The target is a family 8 glycosyl transferase from Pseudobacteriovorax antillogorgiicola.

Target sequence: MIRIFIGYDRNVSVAYNVLQSSIIQRSSQPVSITPICLSHIKSIFDRPLDPLQSTEFSFSRFLVPYLSNYDGWSIFMDNDMLLLDDIAKLWDLRDSRYSVQVVKHKHEAEEGLKFLNKVQTSYKMKNWTSVMIFNNEKCRSLTLDYVNRASGLELHQFHWLKNPEAEIGDIPSEWNYLVGVNPKTGKPKNVHFTLGGPFFNEFRDIEFSSEWFQARECMNSCSQKSESYDRNNKNSGAELNV

Starting minibinder: MALDLSDYSAQEAIQVIEDIAHDFGYIRDIRKEMIEFARNNPEVLERLKRANENGFDDDDWQKFMREFKEWRASR

Predicted complex (target, then binder):
């Protein structure tokens, strides 16, 4: 069974729902999808809340190994994504050599400074934590106490790993395609609306917005058919929720 | 325009703030205010440039956020 945790943000719940629907509809295997929602974990997550932050799971995502009882593998995803392929193909990338596997994005600012032969001290690993495959037993350093006490930089820059160079594996970039940031290539498998998604009016015409709206329509529809139910569709092709 | 390493250093320092704030889940309008604060306060910008060159750490982030919140409250 594929085990997935998705960050839940009560202010943008439709993003979570559309992503979860896209995973379910495209999966060739059973999935277990758990929202990481602060109201559900108040007894174990006690970091100070900052009202200037919109993302309630920016730090609680690091509880995934704990919530998984440090057993097997788990996938974490941000909610502002749309899955376009079978999640089982991502699950099959599990590699026991690594403690965590991420899409290792490169940023233009780093490229510019490297061109000048200047030692780069910029923030590395931006967006690396938005899709993670956890090998849960190798992530025991992510204890409740540590996740509640560590700085944001310690968490997001993988300071909880003894040897990050050896312990962080790469995932093909198609699994975390940054809309409006990454150059258009091939056919992405998971798109990430990192600059803002179609669920906001400002971004209704962004790349992949049509696919997102189609996924939302599919989520809201009773159009899926089986042989035992097909008789009503013969008359109109209409859905139960017309 | 001639290449100016100080302009690159300033752009990089501002990009570091934007990147951290994005990963930490700060609201987009708040991230824009952080960038405005850094650009309009030369002393802050110079400290960010030095912090970036020396290895930007948690103390640098906490100092920036404290100053940003004070600036925001005084507007």
């Amino acid at each position: 069974m594929i085990r997935i945790f998705i960050g839940y943000d009560r202010n943008v719940s439709v993003a979570y729902n559309v992503l979860q629907s896209s995973i379910i509809q495209r999966s060739s295997q059973p999935v277990s999808i758990t929202p990481i929602c602060l109201s559900h974990i108040k007894s174990i997550f006690d970091r100070p809340l900052d009202p200037l932050q919109s993302t309630e799971f920016s730090f609680s995502r690091f509880l995934v190994p704990y919530l998984s009882n440090y057993d097997g593998w788990s996938i974490f995803m941000d909610n502002d994504m749309l899955l376009l392929d079978d999640i089982a193909k991502l699950w099959d990338l599990r590699d026991s050599r690594y403690s965590v596997q991420v899409v290792k994005h490169k940023h233009e600012a780093e490229e510019g400074l490297k061109f000048l032969n200047k030692v780069q001290t910029s923030y590395k690993m931006k967006n690396w934590t938005s899709v993670m495959i956890f090998n849960n037993e190798k992530c025991r350093s992510l204890t409740l106490d540590y996740v509640n006490r560590a700085s944001g930089l310690e968490l997001h820059q993988f300071h909880w790993l003894k040897n990050p160079e050896a312990e962080i594996g790469d995932i093909p970039s198609e699994w975390n395609y940054l809309v409006g940031v990454n150059p258009k290539t091939g056919k992405p498998k998971n798109v990430h609306f990192t600059l803002g998604g179609p669920f906001f009016n400002e971004f209704r015409d962004i790349e992949f917005s049509s696919e997102w709206f189609q996924a939302r329509e599919c989520m809201n529809s009773c159009s899926q058919k089986s042989e035992s139910y097909d008789r009503n569709n013969k008359n109109s092709g209409a859905e139960l929720n017309v | 325009m001639a290449l100016d390493l100080s302009d690159y250093s300033a752009q990089e320092a501002i990009q570091v703030i934007e990147d951290i704030a994005h990963d930490f889940g700060y609201i987009r309008d708040i991230r824009k205010e952080m960038i405005e604060f850094a650009r309009n306060n030369p002393e802050v910008l110079e400290r960010l440039k030095r912090a970036n060159e020396n290895g930007f750490d948690d103390d640098d982030w906490q100092k920036f956020m404290r100053e940003f919140k004070e600036w925001r409250a005084s507007r």

All structures and binding effects here are computed, not measured.

## Trial 1: Position 12

Binder Glu12 rests against target Leu113 and hydrogen-bonds to target Gln120. What does Glu12Ser do?

Prediction: It is predicted to improve binding and enters the parent sequence. Serine bonds to the backbone of target Gln120, and binder Val16 now reaches target Thr121. The shorter side chain may let the first helix settle closer.

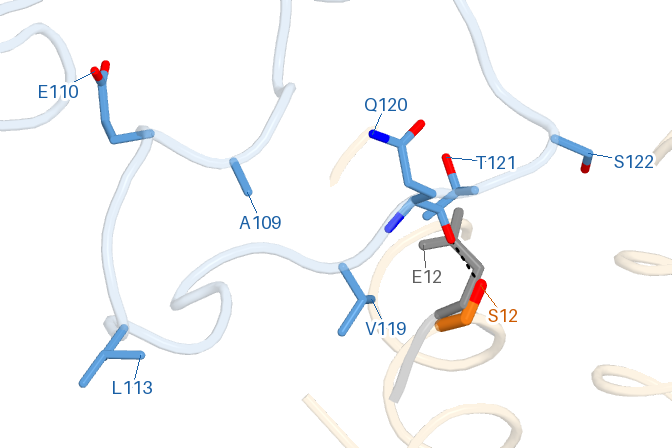
Glu12Ser near target Leu113 and Gln120, with the old side chain gray, the new one orange and target residues blue. Each close-up shows one of several predicted models, with close polar atoms joined by dashes; the description keeps to bonds found in a majority of the models.

## Trial 2: Positions 3, 20, 28, 56

On the target, Ile20 touches Tyr123 and Leu153, Arg28 pairs with Glu202, and Phe56's backbone bonds to Ser122. How does Leu3Ile + Ile20Ser + Arg28Gln + Phe56Lys fare?

Prediction: The set is predicted to impair binding severely, leaving no reliable complex. Losing both a hydrophobic contact and a salt bridge may be responsible.

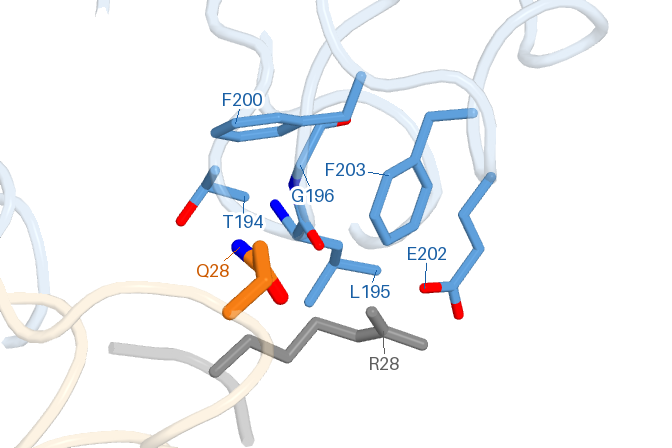
Arg28Gln beside target Glu202 and Phe203.

## Trial 3: Positions 20, 26, 55, 56

Binder Tyr26 bonds to target Asp50 and lies against target Leu52 and Gln53. What follows from Ile20Gly + Tyr26Asp + Gly55His + Phe56His?

Prediction: This is computed to be highly unfavorable, with no dependable placement. Glycine could weaken the helix, and aspartate could repel target Asp50.

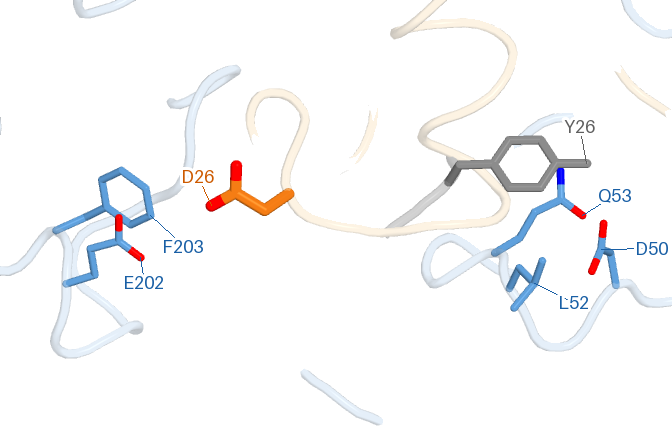
Tyr26Asp overlaid on the parent pose, near target Asp50, Leu52 and Gln53.

## Trial 4: Positions 19, 25, 28, 69

Binder Asp19, Arg28 and Lys69 pair with target Lys126, Glu202 and Asp50, respectively, while Gly25 bonds to the backbone of target Ser54. What about Asp19Ser + Gly25Arg + Arg28Gln + Lys69Glu?

Prediction: The combination is predicted to diminish binding sharply, and the pose becomes uncertain. It removes the charges needed for three salt bridges and may crowd the loop.

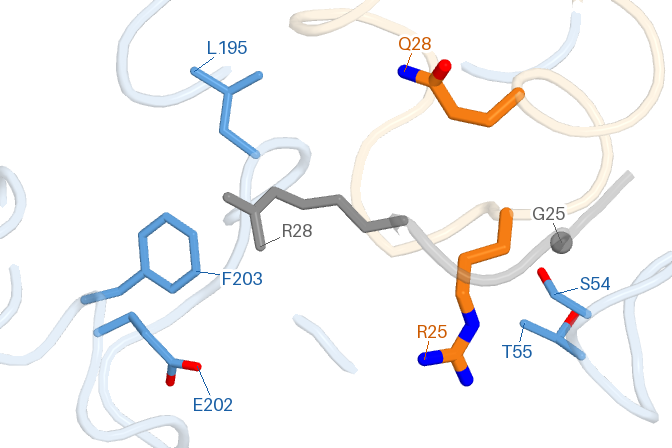
Gly25Arg + Arg28Gln near target Ser54, Thr55 and Glu202.

## Trial 5: Positions 12, 19, 24, 28

Binder Phe24 nestles among target Phe59, Gly152, Leu153 and His156. What is the effect of Ser12Tyr + Asp19Ser + Phe24His + Arg28Tyr?

Prediction: The mutations are predicted to impair binding greatly. The binder shifts, His24 misses target His156, and the salt bridges from positions 19 and 28 disappear. Tyr12's added contacts apparently cannot compensate.

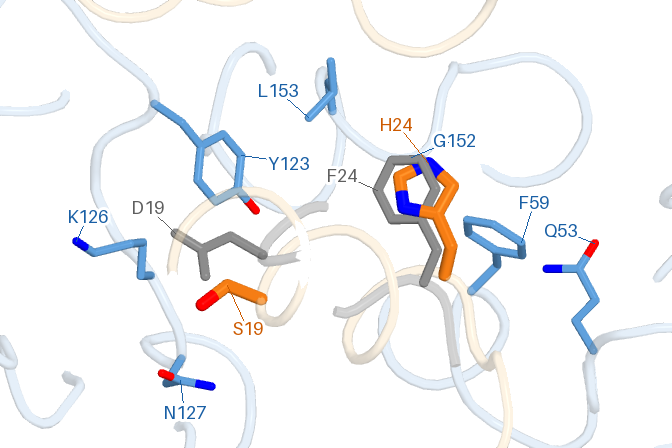
Phe24His + Asp19Ser near target Phe59, Lys126 and Leu153.

## Trial 6: Positions 25, 28, 57, 68

Binder Gly25 and Arg28 hold target Ser54 and Glu202, while Asp57 and Phe68 only graze the target. How does Gly25Ile + Arg28Trp + Asp57Asn + Phe68Gly perform?

Prediction: It is computed to be very unfavorable, and no trustworthy pose emerges. Branched isoleucine may strain the loop, and tryptophan cannot form a salt bridge.

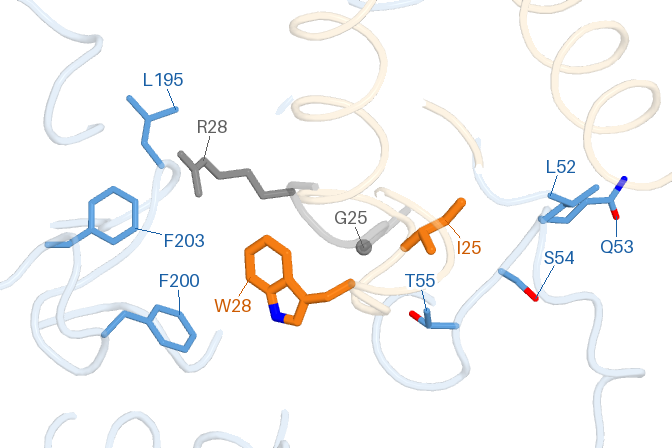
Gly25Ile + Arg28Trp near target Ser54, Thr55 and Phe203.

## Trial 7: Positions 16, 20, 52, 56

On the target, Val16 touches Thr121, Ile20 meets Tyr123 and Leu153, and Asn52 and Phe56 bond to Ser122. What does Val16Ser + Ile20Met + Asn52Asp + Phe56Ile bring?

Prediction: The set is predicted to boost binding, and all four mutations join the parent sequence. Ser16 and Asp52 bond to target Ser122, while Met20 keeps isoleucine's partners. Polar groups may suit this target loop, though no mutation can be credited alone.

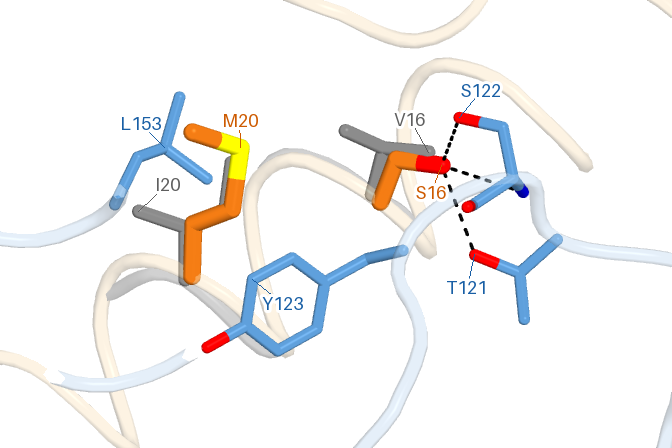
Val16Ser + Ile20Met beside target Ser122, Tyr123 and Leu153.

## Trial 8: Positions 12, 18, 20, 24

Binder Ser12 bonds to target Gln120, and Met20 and Phe24 share target Leu153. What happens with Ser12Glu + Glu18Ala + Met20Ile + Phe24Leu?

Prediction: The variant is predicted to diminish binding. Leu24 falls short of target Leu153, suggesting a poorer fit, and Glu12 reverses the favorable mutation of trial 1.

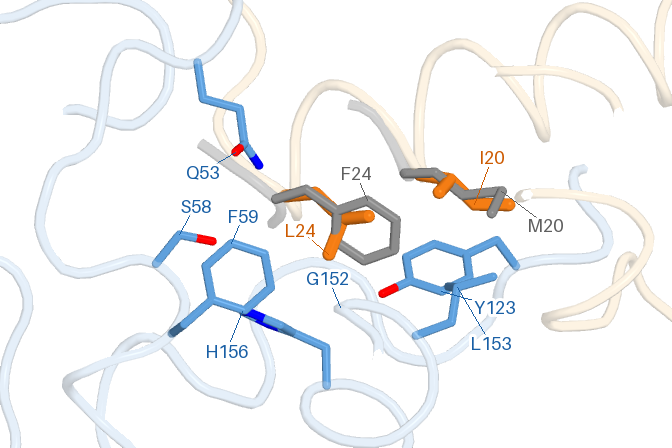
Phe24Leu + Met20Ile near target Tyr123, Leu153 and His156.

## Trial 9: Positions 1, 52, 58, 69

Binder Asp58 bonds to target Ser151 near the like-charged Glu154, and binder Lys69 pairs with target Asp50. How does Met1Phe + Asp52Asn + Asp58Asn + Lys69Glu compare?

Prediction: It is computed to be unfavorable. Asn58 drops its hydrogen bond, and target Asp50 loses its bonds to binder positions 69 and 26. These losses probably outweigh any relief of repulsion.

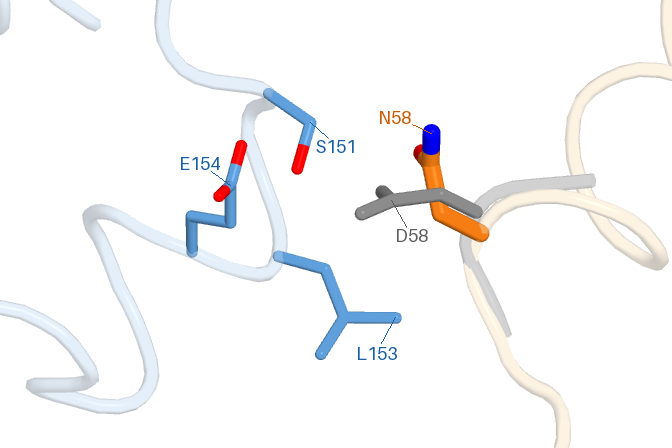
Asp58Asn beside target Ser151, Leu153 and Glu154.

## Trial 10: Positions 11, 22, 27, 69

Binder Gln11 has no steady partner. On the target, His22 bonds to Thr194, Ile27 to the Leu52 backbone, and Lys69 to Asp50. What comes of Gln11Arg + His22Gln + Ile27Ser + Lys69Arg?

Prediction: Together they are predicted to improve binding, giving a new parent sequence. Arg11 pairs with target Glu110, Gln22 bonds to target Lys126 and Thr194, and Arg69 keeps the salt bridge. These polar links may outweigh Ser27's looser contact.

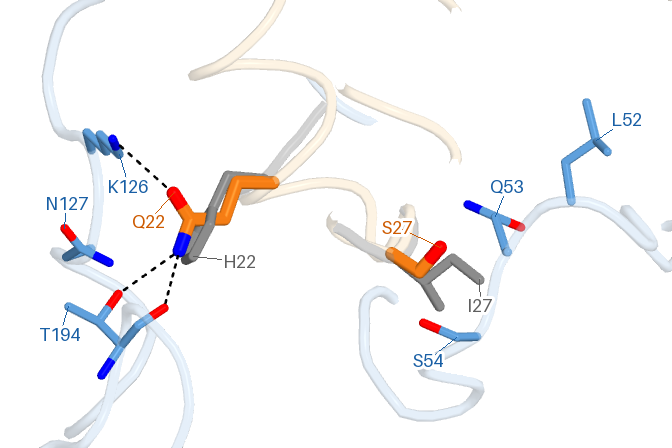
His22Gln + Ile27Ser near target Leu52, Lys126 and Thr194.

## Trial 11: Positions 16, 24, 30, 52

Binder Asp52 now pairs with target Lys118 and bonds to target Ser122, while Phe24 fills its pocket. What does Ser16Ala + Phe24Leu + Ile30Val + Asp52Phe do?

Prediction: The set is predicted to impair binding markedly. Phe52 forfeits both polar links, and Leu24's side chain touches only target Gly152. Either loss could contribute.

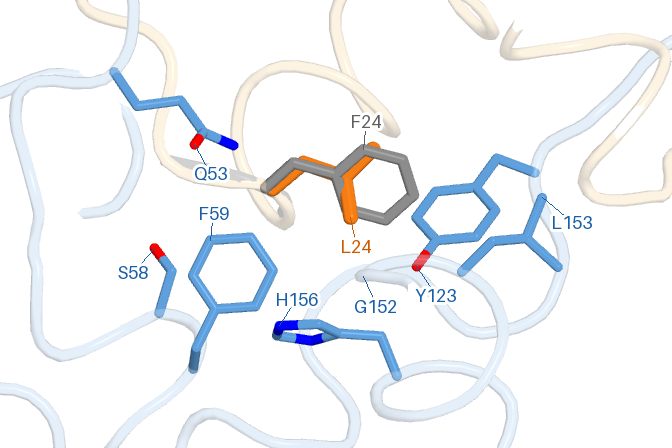
Phe24Leu among target Phe59, Gly152, Leu153 and His156.

## Trial 12: Positions 11, 16, 26, 28

Binder Arg11, Tyr26 and Arg28 engage target Glu110, Asp50 and Glu202, respectively. How does Arg11Tyr + Ser16Ala + Tyr26Glu + Arg28Lys fare?

Prediction: It is computed to be strongly unfavorable. Tyr11 and Glu26 only brush the target, and Lys28 keeps its salt bridge but leaves target Phe203. Glu26 may also repel target Asp50.

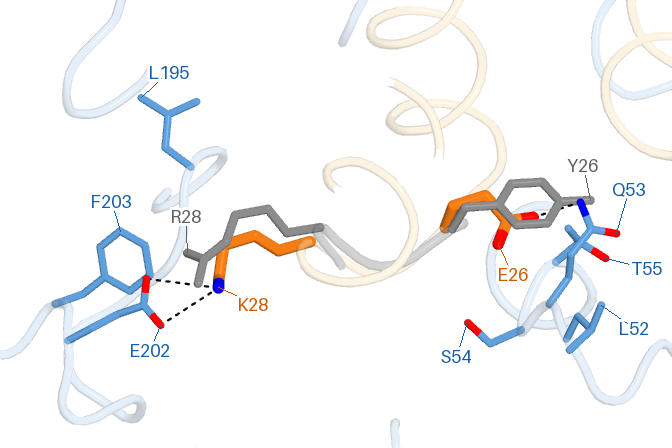
Tyr26Glu + Arg28Lys near target Leu52, Glu202 and Phe203.

## Trial 13: Position 25

Binder Gly25 bonds backbone to backbone with target Ser54 and Thr55. What does Gly25Ser change?

Prediction: The mutation is predicted to diminish binding. Serine presses against target Thr55 and loses that backbone bond, suggesting that even a small side chain disturbs the fit.

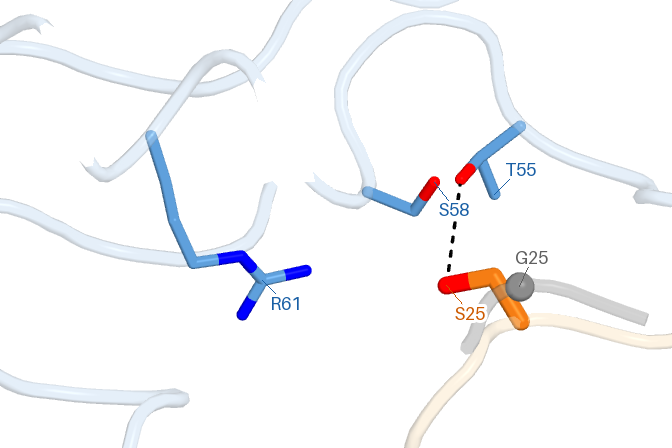
Gly25Ser near target Thr55, Ser58 and Arg61.

## Trial 14: Position 20

Binder Met20 lies against target Tyr123 and Leu153. What is the effect of Met20Tyr?

Prediction: This mutation is predicted to impair binding greatly. Tyrosine keeps both partners, and only binder Ser12's bond to target Ser122 is lost, so the contacts explain little. The rigid ring may be too bulky.

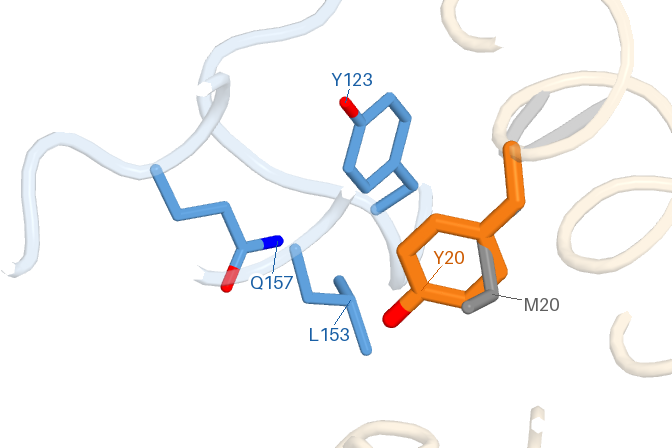
Met20Tyr beside target Tyr123, Leu153 and Gln157.

## Trial 15: Positions 19, 26, 58, 72

Binder Asp19, Tyr26, Asp58 and Arg72 contact target Lys126, Asp50, Ser151 and Leu52, respectively. What about Asp19Glu + Tyr26Trp + Asp58Val + Arg72Val?

Prediction: The combination is computed to be highly unfavorable, without a credible pose. Tryptophan lacks tyrosine's hydroxyl and valine cannot replace aspartate's hydrogen bond, either of which may matter.

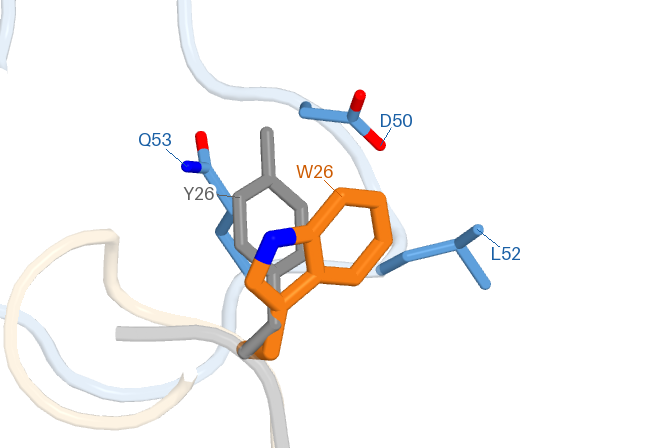
Tyr26Trp beside target Asp50, Leu52 and Gln53.

## Trial 16: Positions 3, 24, 56, 68

Binder Leu3 touches target Phe115, Phe24 occupies its pocket, and Phe68 meets target Leu52. What follows from Leu3Asp + Phe24Val + Ile56Val + Phe68Tyr?

Prediction: The set is predicted to diminish binding substantially. Asp3 leaves the target, and Val24's side chain reaches only target Gly152. Reduced hydrophobic contact is a likely cause.

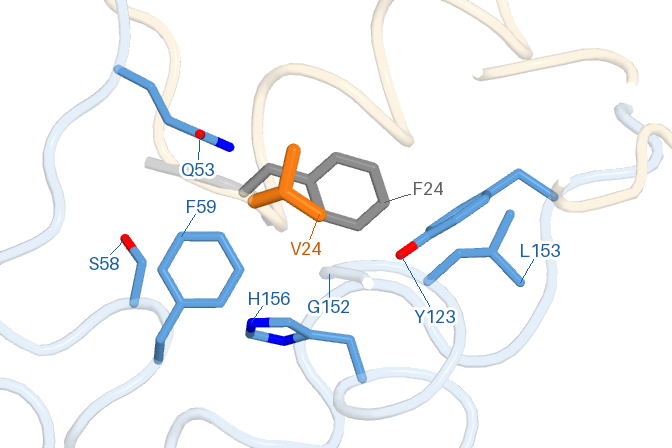
Phe24Val among target Phe59, Gly152, Leu153 and His156.

## Trial 17: Position 23

Binder Asp23 bonds to target Tyr123, His156 and the backbone of Asn127. How does Asp23Asn compare?

Prediction: It is computed to be unfavorable. Asparagine keeps the first two bonds but loses the third, perhaps because a carboxylate accepts a backbone hydrogen bond better than an amide does.

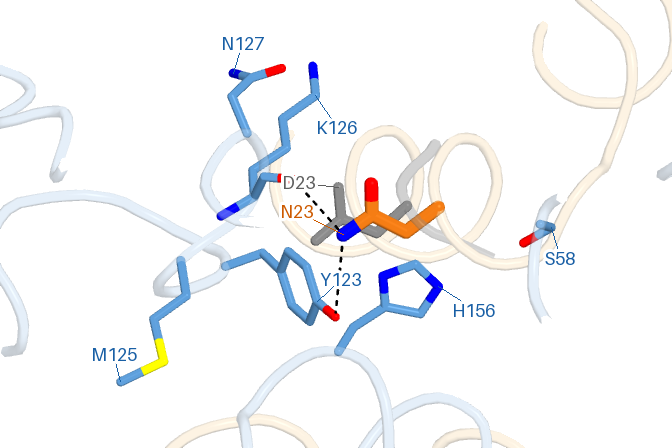
Asp23Asn near target Tyr123, Asn127 and His156.

## What the target asks of a binder

The best design carries the mutations of trials 1, 7 and 10 and is predicted to bind far better than the start.

Final sequence: MALDLSDYSARSAIQSIEDMAQDFGYSRDIRKEMIEFARNNPEVLERLKRADENGIDDDDWQKFMREFREWRASR

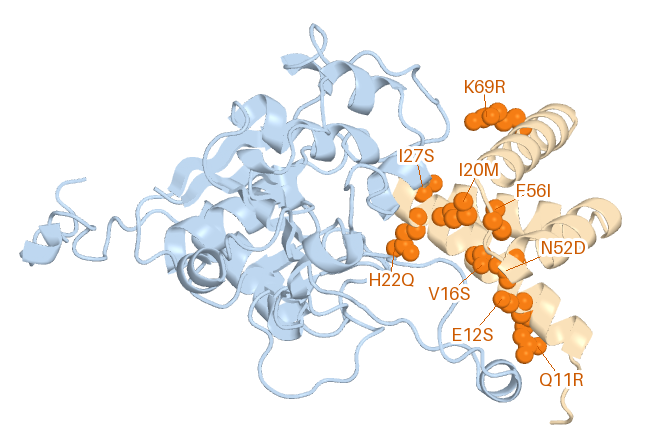
The final complex, with the target pale blue, the binder pale orange and mutated side chains as orange spheres.

Single mutations give the clearest guidance. The predictions favor serine over glutamate at binder position 12, methionine over tyrosine at 20, aspartate over asparagine at 23, and glycine over serine at 25, where the backbones meet.

Combined mutations suggest keeping binder Phe24 in the pocket of target Phe59, Gly152, Leu153 and His156, and binder Tyr26 against target Asp50 and Leu52. They also point to complementary charges: binder Arg11, Arg28 and Arg69 opposite target Glu110, Glu202 and Asp50, and binder Asp19 and Asp52 opposite target Lys126 and Lys118.

The predictions argue against smaller side chains at binder position 24, very small or bulky ones at 20, any side chain at 25, and acidic residues facing target Asp50.